This site asks a binder to do two jobs at once. Its surface mixes greasy helical patches with lysines, arginines and acids, so a good partner must bury the oily parts without stranding charge beside them. The target was molybdopterin-guanine dinucleotide biosynthesis protein B from Gammaproteobacteria, and the binder was an antibody Fv, a heavy chain (HC) paired with a light chain (LC).

Target: MINAPIPVLGFAARSGTGKTTLLEKLIPLLKASGLRVGLIKKSHHDIEIDRPGKDSYRLRQAGAATVLLCSPYRRAIIVEHDMQKEPDLCEELAQIDQQGLDIILVEGFKDANIPKIELHRKQRDNPLEFRNDPSIIALASDNGPIPDTNIPHLDINNAGQIRDFILSYMQTARITE

Starting binder, heavy then light variable domain: VH: EVQLVESGGGLVQPGGSLRLSCAASGFTLSGYLMSWVRQAPGKGLEWVSVIDFDGNTYYADSVKGRFTISRHNSKNTLYLQMNSLRAEDTAVYYCARLDFPYDVWGQGTTVTVSS VL: DIVMTQSPSFLSASVGDRVTITCRASQGIHKLLAWYQQKPGKAPKLLIYAKDRLASGVPSRFSGSGSGTEFTLTISSLQPEDFATYYCQQTLSTYSPTFGQGTKLEIK

Co-folded model of the target and the binder:
């Protein structure tokens, strides 16, 4: 398991399972409890969050390897890779400022050795991975009872139940700190 | 500027009905969990009801079946419909936004249930 | 339901005093505890969340501590504007947070 100073929790899901929709509900629920939530999201696409024509965009295009935008409201950091490389979760965890956060949620990085909730919809008919992946600590699905399930089985459509599971997990994960 | 303003309180007889309103400004109400919290005279705070982003509603046992929380997104307004009112429902009713617990509160509106 | 119990229920103190208010949960709640201040005729105001994080605009003389089932709010040097009623709240429960009964802090 990747070692981090605060809980790190992934989501194992196939495309179209509703992972982003669930996270859009879970983050506000965790915030309503008083928690600060970090997010790491892997993208397979070239990402651009700056606007063409802005000074920061122009200076990055001119070759600045790192641009830090700061304001009273937020900070943004853009780091250019000289060569394409596959993102590594351990390296990306080292980049996020974990001070003041309570949990980091991870979208993507399906092969990373972190605790994960598997998301499954019966309509998608994808294989269940939890039987072969010990890093999966719970299944959230819309299936009825599933035989030989040795991990918690949650309702993928019940964000409150999943939030309660996450809080229980965070309590257990903090005992070793 | 983020603000919540309650209205609709008043004097009502036992068994009567009242609808409270909470107008939100400076933020979009449907993007947050929204709650009603009440305080009887000289007493502490008591959670009453909450509505989530999907419109799911939850209630304290003391009001379940009698009170209904709802919202009107285009008016940016939260409601509490109170039916079958009892003397013990007499309180100041606050609406509150949940972000880092109750980070924004309204000023409250007073409901008095008296014969 | 998770029962939150505050002590003392009433506290008399002078300007400049250090005061401590305690809150006990009927079960473990990690750090999922908030503190509110309420002045007469006013709505509650969030002071502290996640046991020890100050809300925006709250003076540094306020601090929180504790974990699990026992938590404290400390005012290091009491000011005239601090005389109020203080409430703790657990936020572990999905959609149904509960409050302590309150601690009234009055001028001695």
């Amino acid at each position: 398991m990747i070692n981090a100073p605060i809980p790190v929790l992934g989501f194992a899901a196939r495309s179209g399972t509703g992972k982003t929709t669930l996270l859009e509900k879970l983050i506000p629920l965790l915030k309503a409890s008083g928690l600060r939530v970090g997010l790491i999201k892997k993208s397979h696409h070239d990402i651009e969050i700056d606007r063409p024509g802005k000074d920061s965009y122009r200076l990055r295009q001119a070759g600045a390897a790192t641009v830090l935008l700061c304001s009273p409201y937020r900070r943004a950091i853009i780091v250019e890779h000289d060569m394409q490389k596959e993102p590594d979760l351990c390296e990306e965890l080292a980049q996020i400022d974990q001070q003041g956060l309570d949990i980091i949620l991870v979208e993507g990085f399906k092969d990373a050795n972190i605790p994960k909730i598997e998301l499954h919809r019966k309509q998608r008919d994808n294989p269940l991975e939890f039987r072969n992946d010990p890093s999966i600590i719970a299944l959230a699905s819309d299936n009825g009872p599933i035989p030989d399930t040795n991990i918690p089985h949650l309702d993928i459509n019940n964000a409150g139940q999943i939030r309660d599971f996450i809080l229980s997990y965070m309590q257990t994960a903090r005992i070793t700190e | 500027e983020v603000q919540l303003v309650e209205s609709g309180g008043g004097l009502v007889q036992p068994g009567g009905s009242l609808r409270l309103s909470c107008a939100a400004s400076g933020f979009t109400l449907s993007g947050y969990l929204m709650s009603w919290v009440r305080q009887a005279p000289g007493k502490g705070l008591e959670w009453v009801s909450v509505i989530d982003f999907d419109g799911n509603t939850y209630y304290a046992d003391s009001v379940k079946g009698r009170f209904t929380i709802s919202r009107h997104n285009s008016k940016n307004t939260l409601y509490l419909q109170m039916n079958s009112l009892r003397a013990e429902d007499t309180a100041v009713y606050y609406c509150a936004r949940l972000d880092f617990p109750y980070d924004v509160w309204g000023q409250g509106t007073t409901v008095t249930v008296s014969s | 339901d998770i029962v939150m119990t505050q002590s003392p229920s009433f506290l008399s103190a002078s300007v400049g005093d250090r005061v401590t208010i305690t809150c006990r949960a009927s079960q473990g709640i990690h750090k999922l505890l908030a503190w509110y201040q309420q002045k007469p005729g006013k709505a509650p105001k969030l002071l502290i969340y996640a046991k020890d994080r100050l809300a925006s605009g709250v003076p540094s003389r306020f601090s929180g501590s504790g974990s699990g089932t026992e938590f404290t709010l400390t005012i290091s040097s009491l000011q005239p504007e601090d005389f109020a009623t203080y409430y703790c709240q657990q936020t572990l429960s999905t959609y149904s947070p509960t409050f302590g009964q309150g601690t009234k802090l009055e001028i001695k």

Residues were numbered sequentially along each chain as shown. Structures and outcomes alike were computed: a structure prediction model scored each interface, and nothing was measured.

In the starting model, HC D54 and HC D99 formed salt bridges with target K25 and K31, while LC K31 and LC R53 paired with target D102. Between these charges, HC L33 and HC F53 covered target L29, and LC L32 lay against target L35 and L167. This was the first parent sequence.

The first round joined two HC substitutions, F53D in CDR-H2 and L98F in CDR-H3. Together they were predicted to diminish binding severely, and the parent sequence stood. F53 had rested on target P28 and L29, and L98 on target A32; the model could not place the double variant convincingly. An acid is a poor replacement for an aromatic ring on a greasy patch, which may have contributed, but the two changes were not separated.

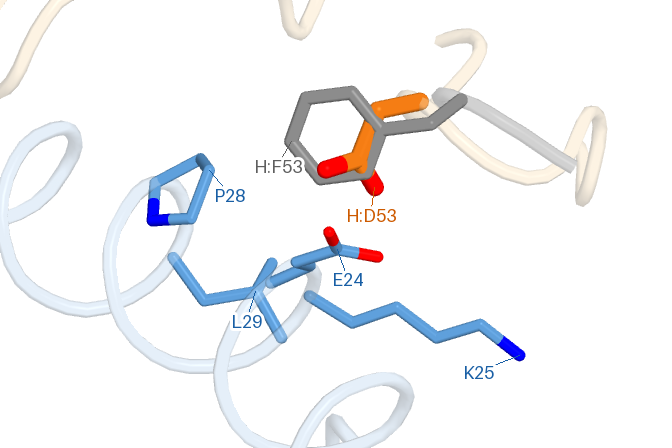
HC F53D laid onto the earlier design's pose, near target E24, K25, P28 and L29 (old side chain gray, new orange, target residues blue). The close-ups each come from a single predicted structure, whose polar contacts are dashed; some don't hold up in repeat predictions, and the text doesn't count them.

Next came LC P97L, in CDR-L3. Computed binding went down sharply, so the substitution was dropped. P97 had no steady contact with the target, and the variant gave no reliable interface to examine. The contacts therefore left the loss unexplained.

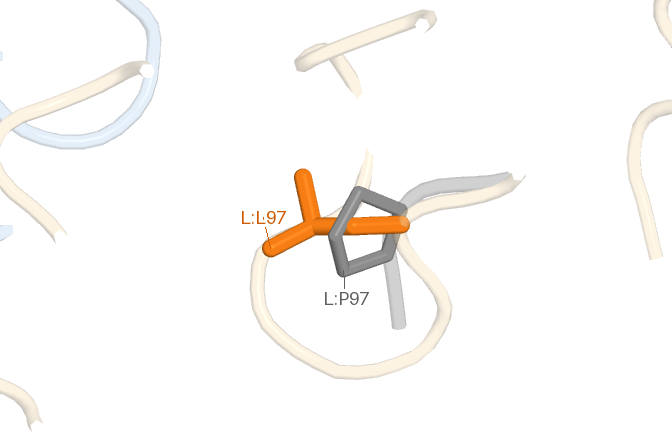
LC P97L laid onto the earlier design's pose, with no target residue close enough to be drawn.

Two LC tyrosines were replaced in the following round: Y49S, in the framework, and Y95I, in CDR-L3. The pair was predicted to destabilize the complex by a large margin, and the parent sequence was kept. Y49 had packed on target G34 and hydrogen-bonded to target R36, while Y95 had covered target L29 and G160. Serine is much smaller than tyrosine, so lost contact at position 49 is a plausible factor, though the pairing hid each substitution's share.

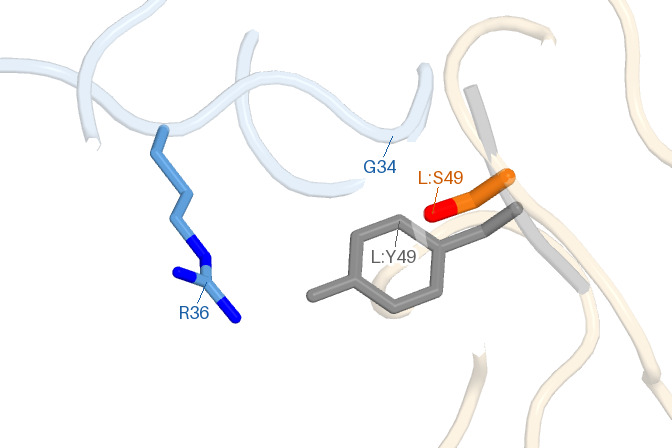
LC Y49S beside target G34 and R36.

LC K51R, in CDR-L2, kept the positive charge and changed its shape. It performed about the same in silico, and K51 was retained. Neither side chain made a steady contact with the target, which fits the flat result. One backbone hydrogen bond, between HC D99 and target A32, disappeared without a clear effect on the ranking.

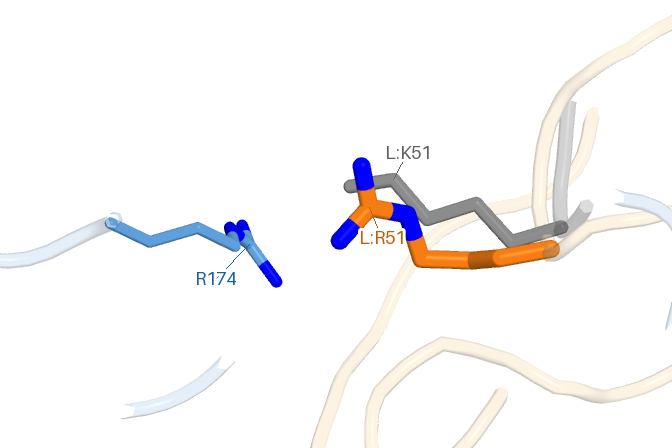
LC K51R, with target R174 drawn.

The next round tested LC L92Y, in CDR-L3. It was predicted to improve binding, and Y92 joined the parent sequence. Leucine had packed on target L167 while its backbone hydrogen-bonded to target R163. Tyrosine kept both contacts, and its side chain added a hydrogen bond to the backbone of target S168. A residue both aromatic and polar probably suits this mixed spot, although the whole pose shifted too, with HC contacts both gained and lost.

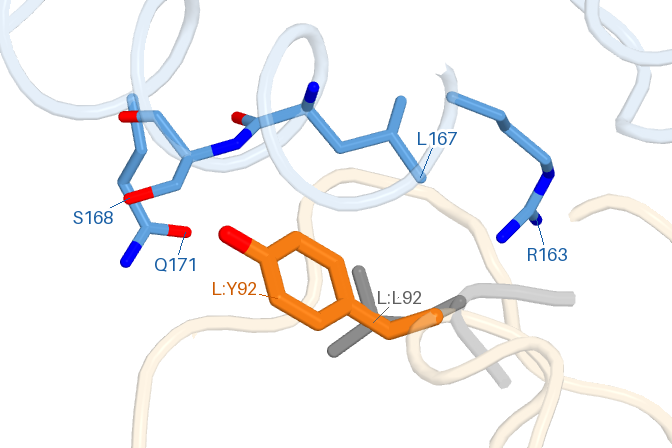
LC L92Y among target R163, L167, S168 and Q171.

On that new parent, LC K31T in CDR-L1 was combined with LC T94E in CDR-L3. The double variant was predicted to impair binding badly, and neither substitution was carried forward. K31 had held a salt bridge to target D102, which threonine cannot form. T94 had hydrogen-bonded to target R163 and D164, and glutamate would bring negative charge near that aspartate. Either change could have hurt; with no dependable model of the variant, the blame could not be divided.

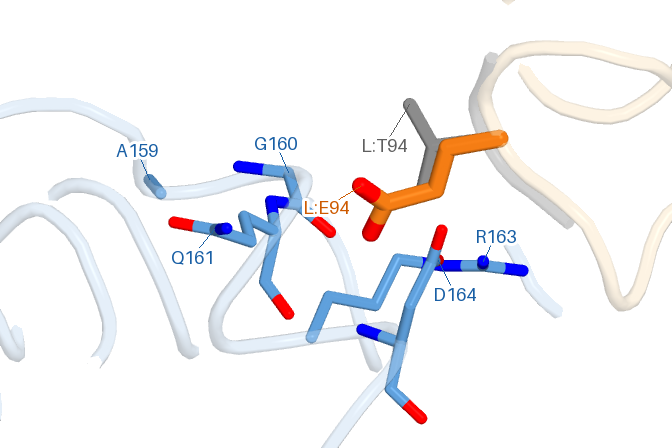
LC T94E laid onto the earlier design's pose, near target A159, G160, Q161, R163 and D164.

LC H30W, in CDR-L1, followed. Computed binding went up, and W30 entered the parent sequence. Histidine had touched only target M170 in the parent model. Tryptophan spread over target L35, L167, M170, Q171 and R174, and its backbone hydrogen-bonded to Q171. The likely reason is size: a broad aromatic side chain covers more of this largely greasy helical surface. The gain came despite the loss of LC K31 and R53 contacts with target G34.

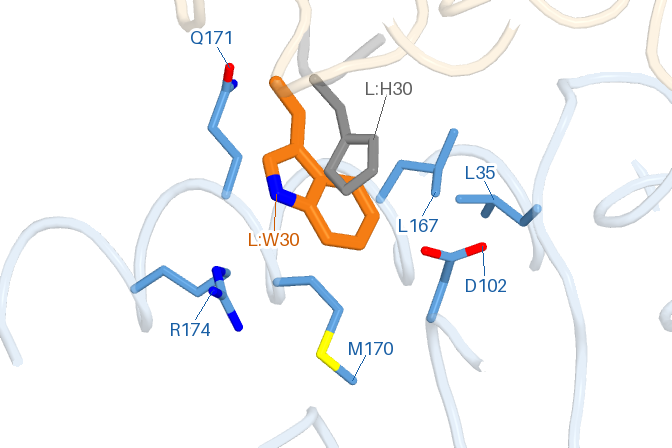
LC H30W with target L35, D102, L167, M170, Q171 and R174.

The same position changed again in the next round, as LC W30N, together with LC Y95L in CDR-L3. This pair underperformed in silico by a wide margin, leaving the parent sequence unchanged. N30 kept only marginal contact with target M170 and Q171, losing most of the tryptophan's coverage. At position 95, both tyrosine and leucine sat at the edge of contact with target L29 and G160. The shrinkage at position 30 is the more visible loss, but the test did not isolate it.

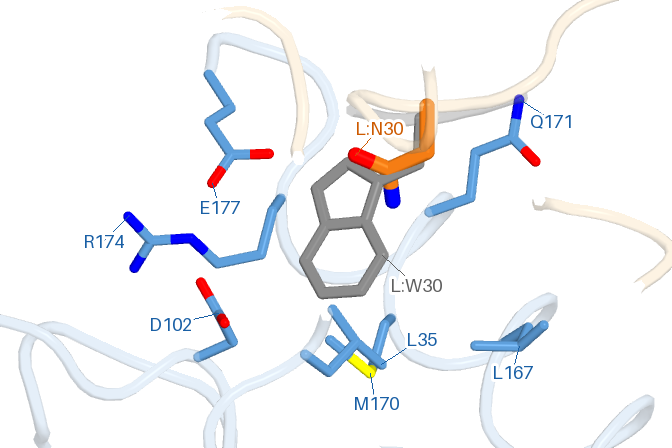
LC W30N with target L35, D102, L167, M170, Q171, R174 and E177.

HC L98Q, in CDR-H3, put a polar side chain where leucine had packed on target A32. The predicted effect was close to nil, and L98 stayed. Glutamine still packed on A32 and added a hydrogen bond to its backbone. That new polar contact may have offset the loss of a greasier side chain.

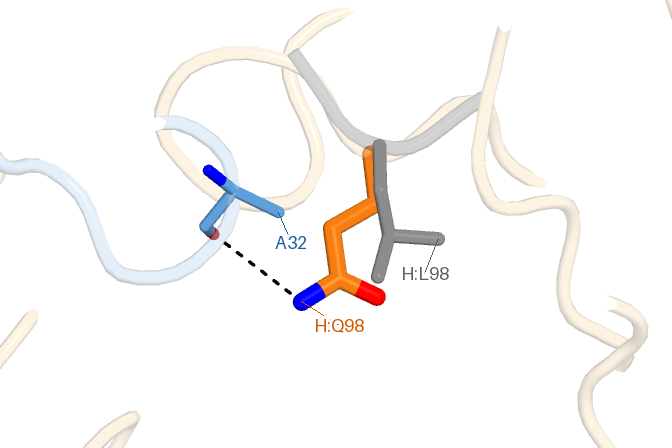
HC L98Q against target A32.

One residue along the chain from HC F100, the substitution HC P101F was tried. It was predicted to destabilize the complex strongly, so proline remained. P101 had packed on target S33 and G34; the phenylalanine made no steady contact at all. Its larger ring probably did not fit in the space the proline had occupied.

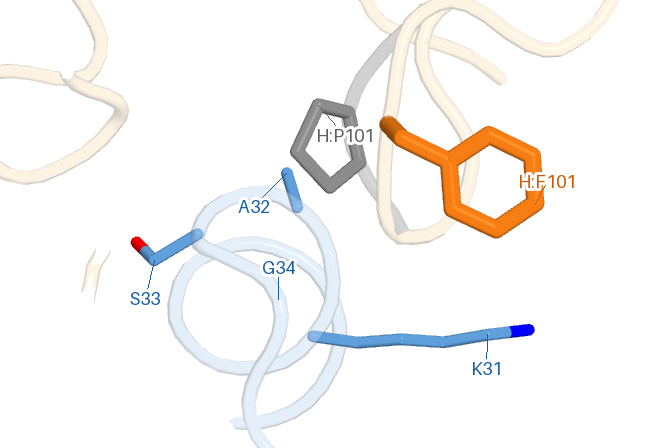
HC P101F near target K31, A32, S33 and G34.

LC G28L, in CDR-L1, brought no clear change in computed binding, and the glycine was kept. G28 had only grazed target Q171. Leucine did little more, adding a marginal touch on target I175, so a greasy side chain gained almost nothing at this edge.

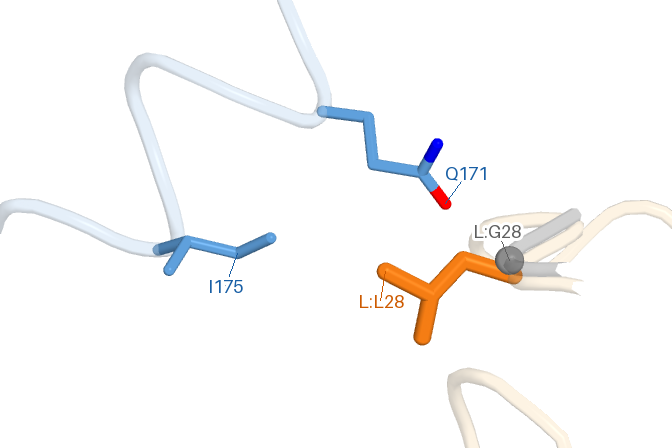
LC G28L beside target Q171 and I175.

The next round paired HC F100Y, in CDR-H3, with LC P97L, the substitution tested earlier on the starting sequence. This time the combination outperformed its parent in silico, and both changes were carried forward. Y100 kept the backbone hydrogen bond with target K31 and the packing on K31, G34 and R36, and it added contact with target L35. L97 made only a marginal touch on target A32. The extra aromatic contact may have helped, but F100Y was never tested alone. P97L had fared badly in a different sequence, so its value appears to depend on context.

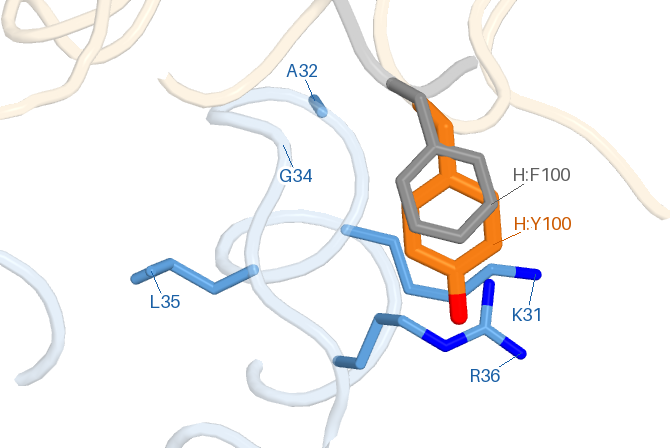
HC F100Y with target K31, A32, G34, L35 and R36.

LC S93D, in CDR-L3, was then tested on the updated parent. It was predicted to diminish binding greatly, and S93 was kept. The serine's backbone had hydrogen-bonded to target R163. In the variant that bond was gone, and the new aspartate lay near target D164, where two negative charges would be expected to repel. The pose also moved, and the salt bridge between HC D99 and target K31 was lost.

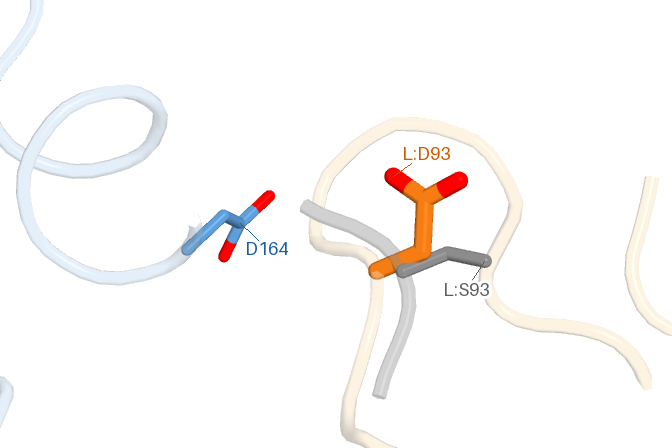
LC S93D near target D164, with the old binder laid onto the new pose.

HC Y58H, in CDR-H2, was predicted to impair binding, and the tyrosine stayed. Neither residue made a steady contact with the target, so the interface offered no explanation.

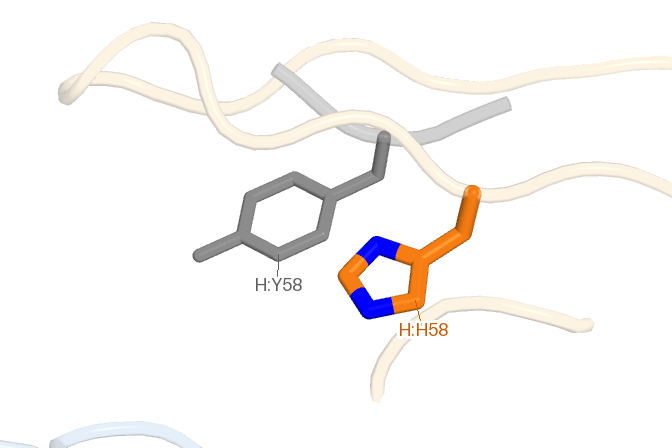
HC Y58H, with no target residue close enough to be drawn.

LC T94I, in CDR-L3, left predicted binding about level, and the parent sequence again stood. Threonine had hydrogen-bonded to target D164. Isoleucine gave that up but packed on target L29, A32, S33 and R163, so greasy contact may have compensated for the lost polar one.

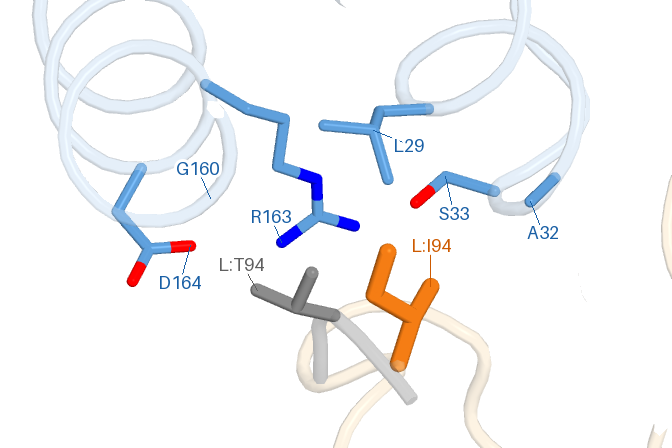
LC T94I among target L29, A32, S33, G160, R163 and D164.

The best design overall was therefore the parent that had emerged from the F100Y and P97L round. It carried LC L92Y, LC H30W, HC F100Y and LC P97L, and was predicted to bind far better than the starting sequence.

Final binder, heavy then light variable domain: VH: EVQLVESGGGLVQPGGSLRLSCAASGFTLSGYLMSWVRQAPGKGLEWVSVIDFDGNTYYADSVKGRFTISRHNSKNTLYLQMNSLRAEDTAVYYCARLDYPYDVWGQGTTVTVSS VL: DIVMTQSPSFLSASVGDRVTITCRASQGIWKLLAWYQQKPGKAPKLLIYAKDRLASGVPSRFSGSGSGTEFTLTISSLQPEDFATYYCQQTYSTYSLTFGQGTKLEIK

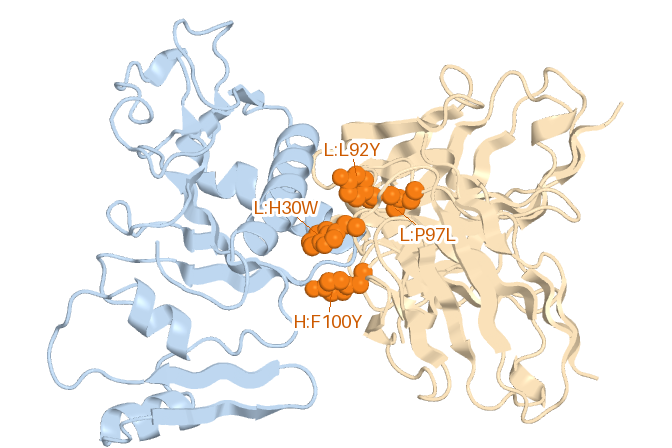
The whole final complex, with the target pale blue, the binder pale orange, and the side chains that differ from the start shown as orange spheres.

Taken together, the predictions favored broad aromatic side chains over the greasy parts of this target. The clearest cases were LC position 30, where tryptophan outranked histidine beside target L35, M170 and Q171, and LC position 92, where tyrosine outranked leucine near target L167. Tyrosine at HC position 100 also looked suitable against target K31, G34, L35 and R36, with the caveat that it arrived alongside P97L. Bulk was not welcome everywhere: HC position 101 favored compact proline over phenylalanine beside target G34.

Charge needed matching. In the final model, HC D54 and D99 faced target K25 and K31, while LC K31 and R53 faced target D102. Keeping these pairs is sensible, though no round tested one alone. Near target D164, an acid at LC position 93 was strongly disfavored; glutamate at LC position 94 is suspect too, but was tried only with K31T. That position tolerated threonine or isoleucine, just as HC position 98 tolerated leucine or glutamine.

LC Y49, touching target G34 and R36, is worth keeping on its contacts, though its replacement was never isolated. LC positions 28 and 51 offered little leverage in the substitutions tried. HC Y58 was favored over histidine for reasons the contacts did not reveal, a reminder that a residue without a steady target contact can still matter to the prediction.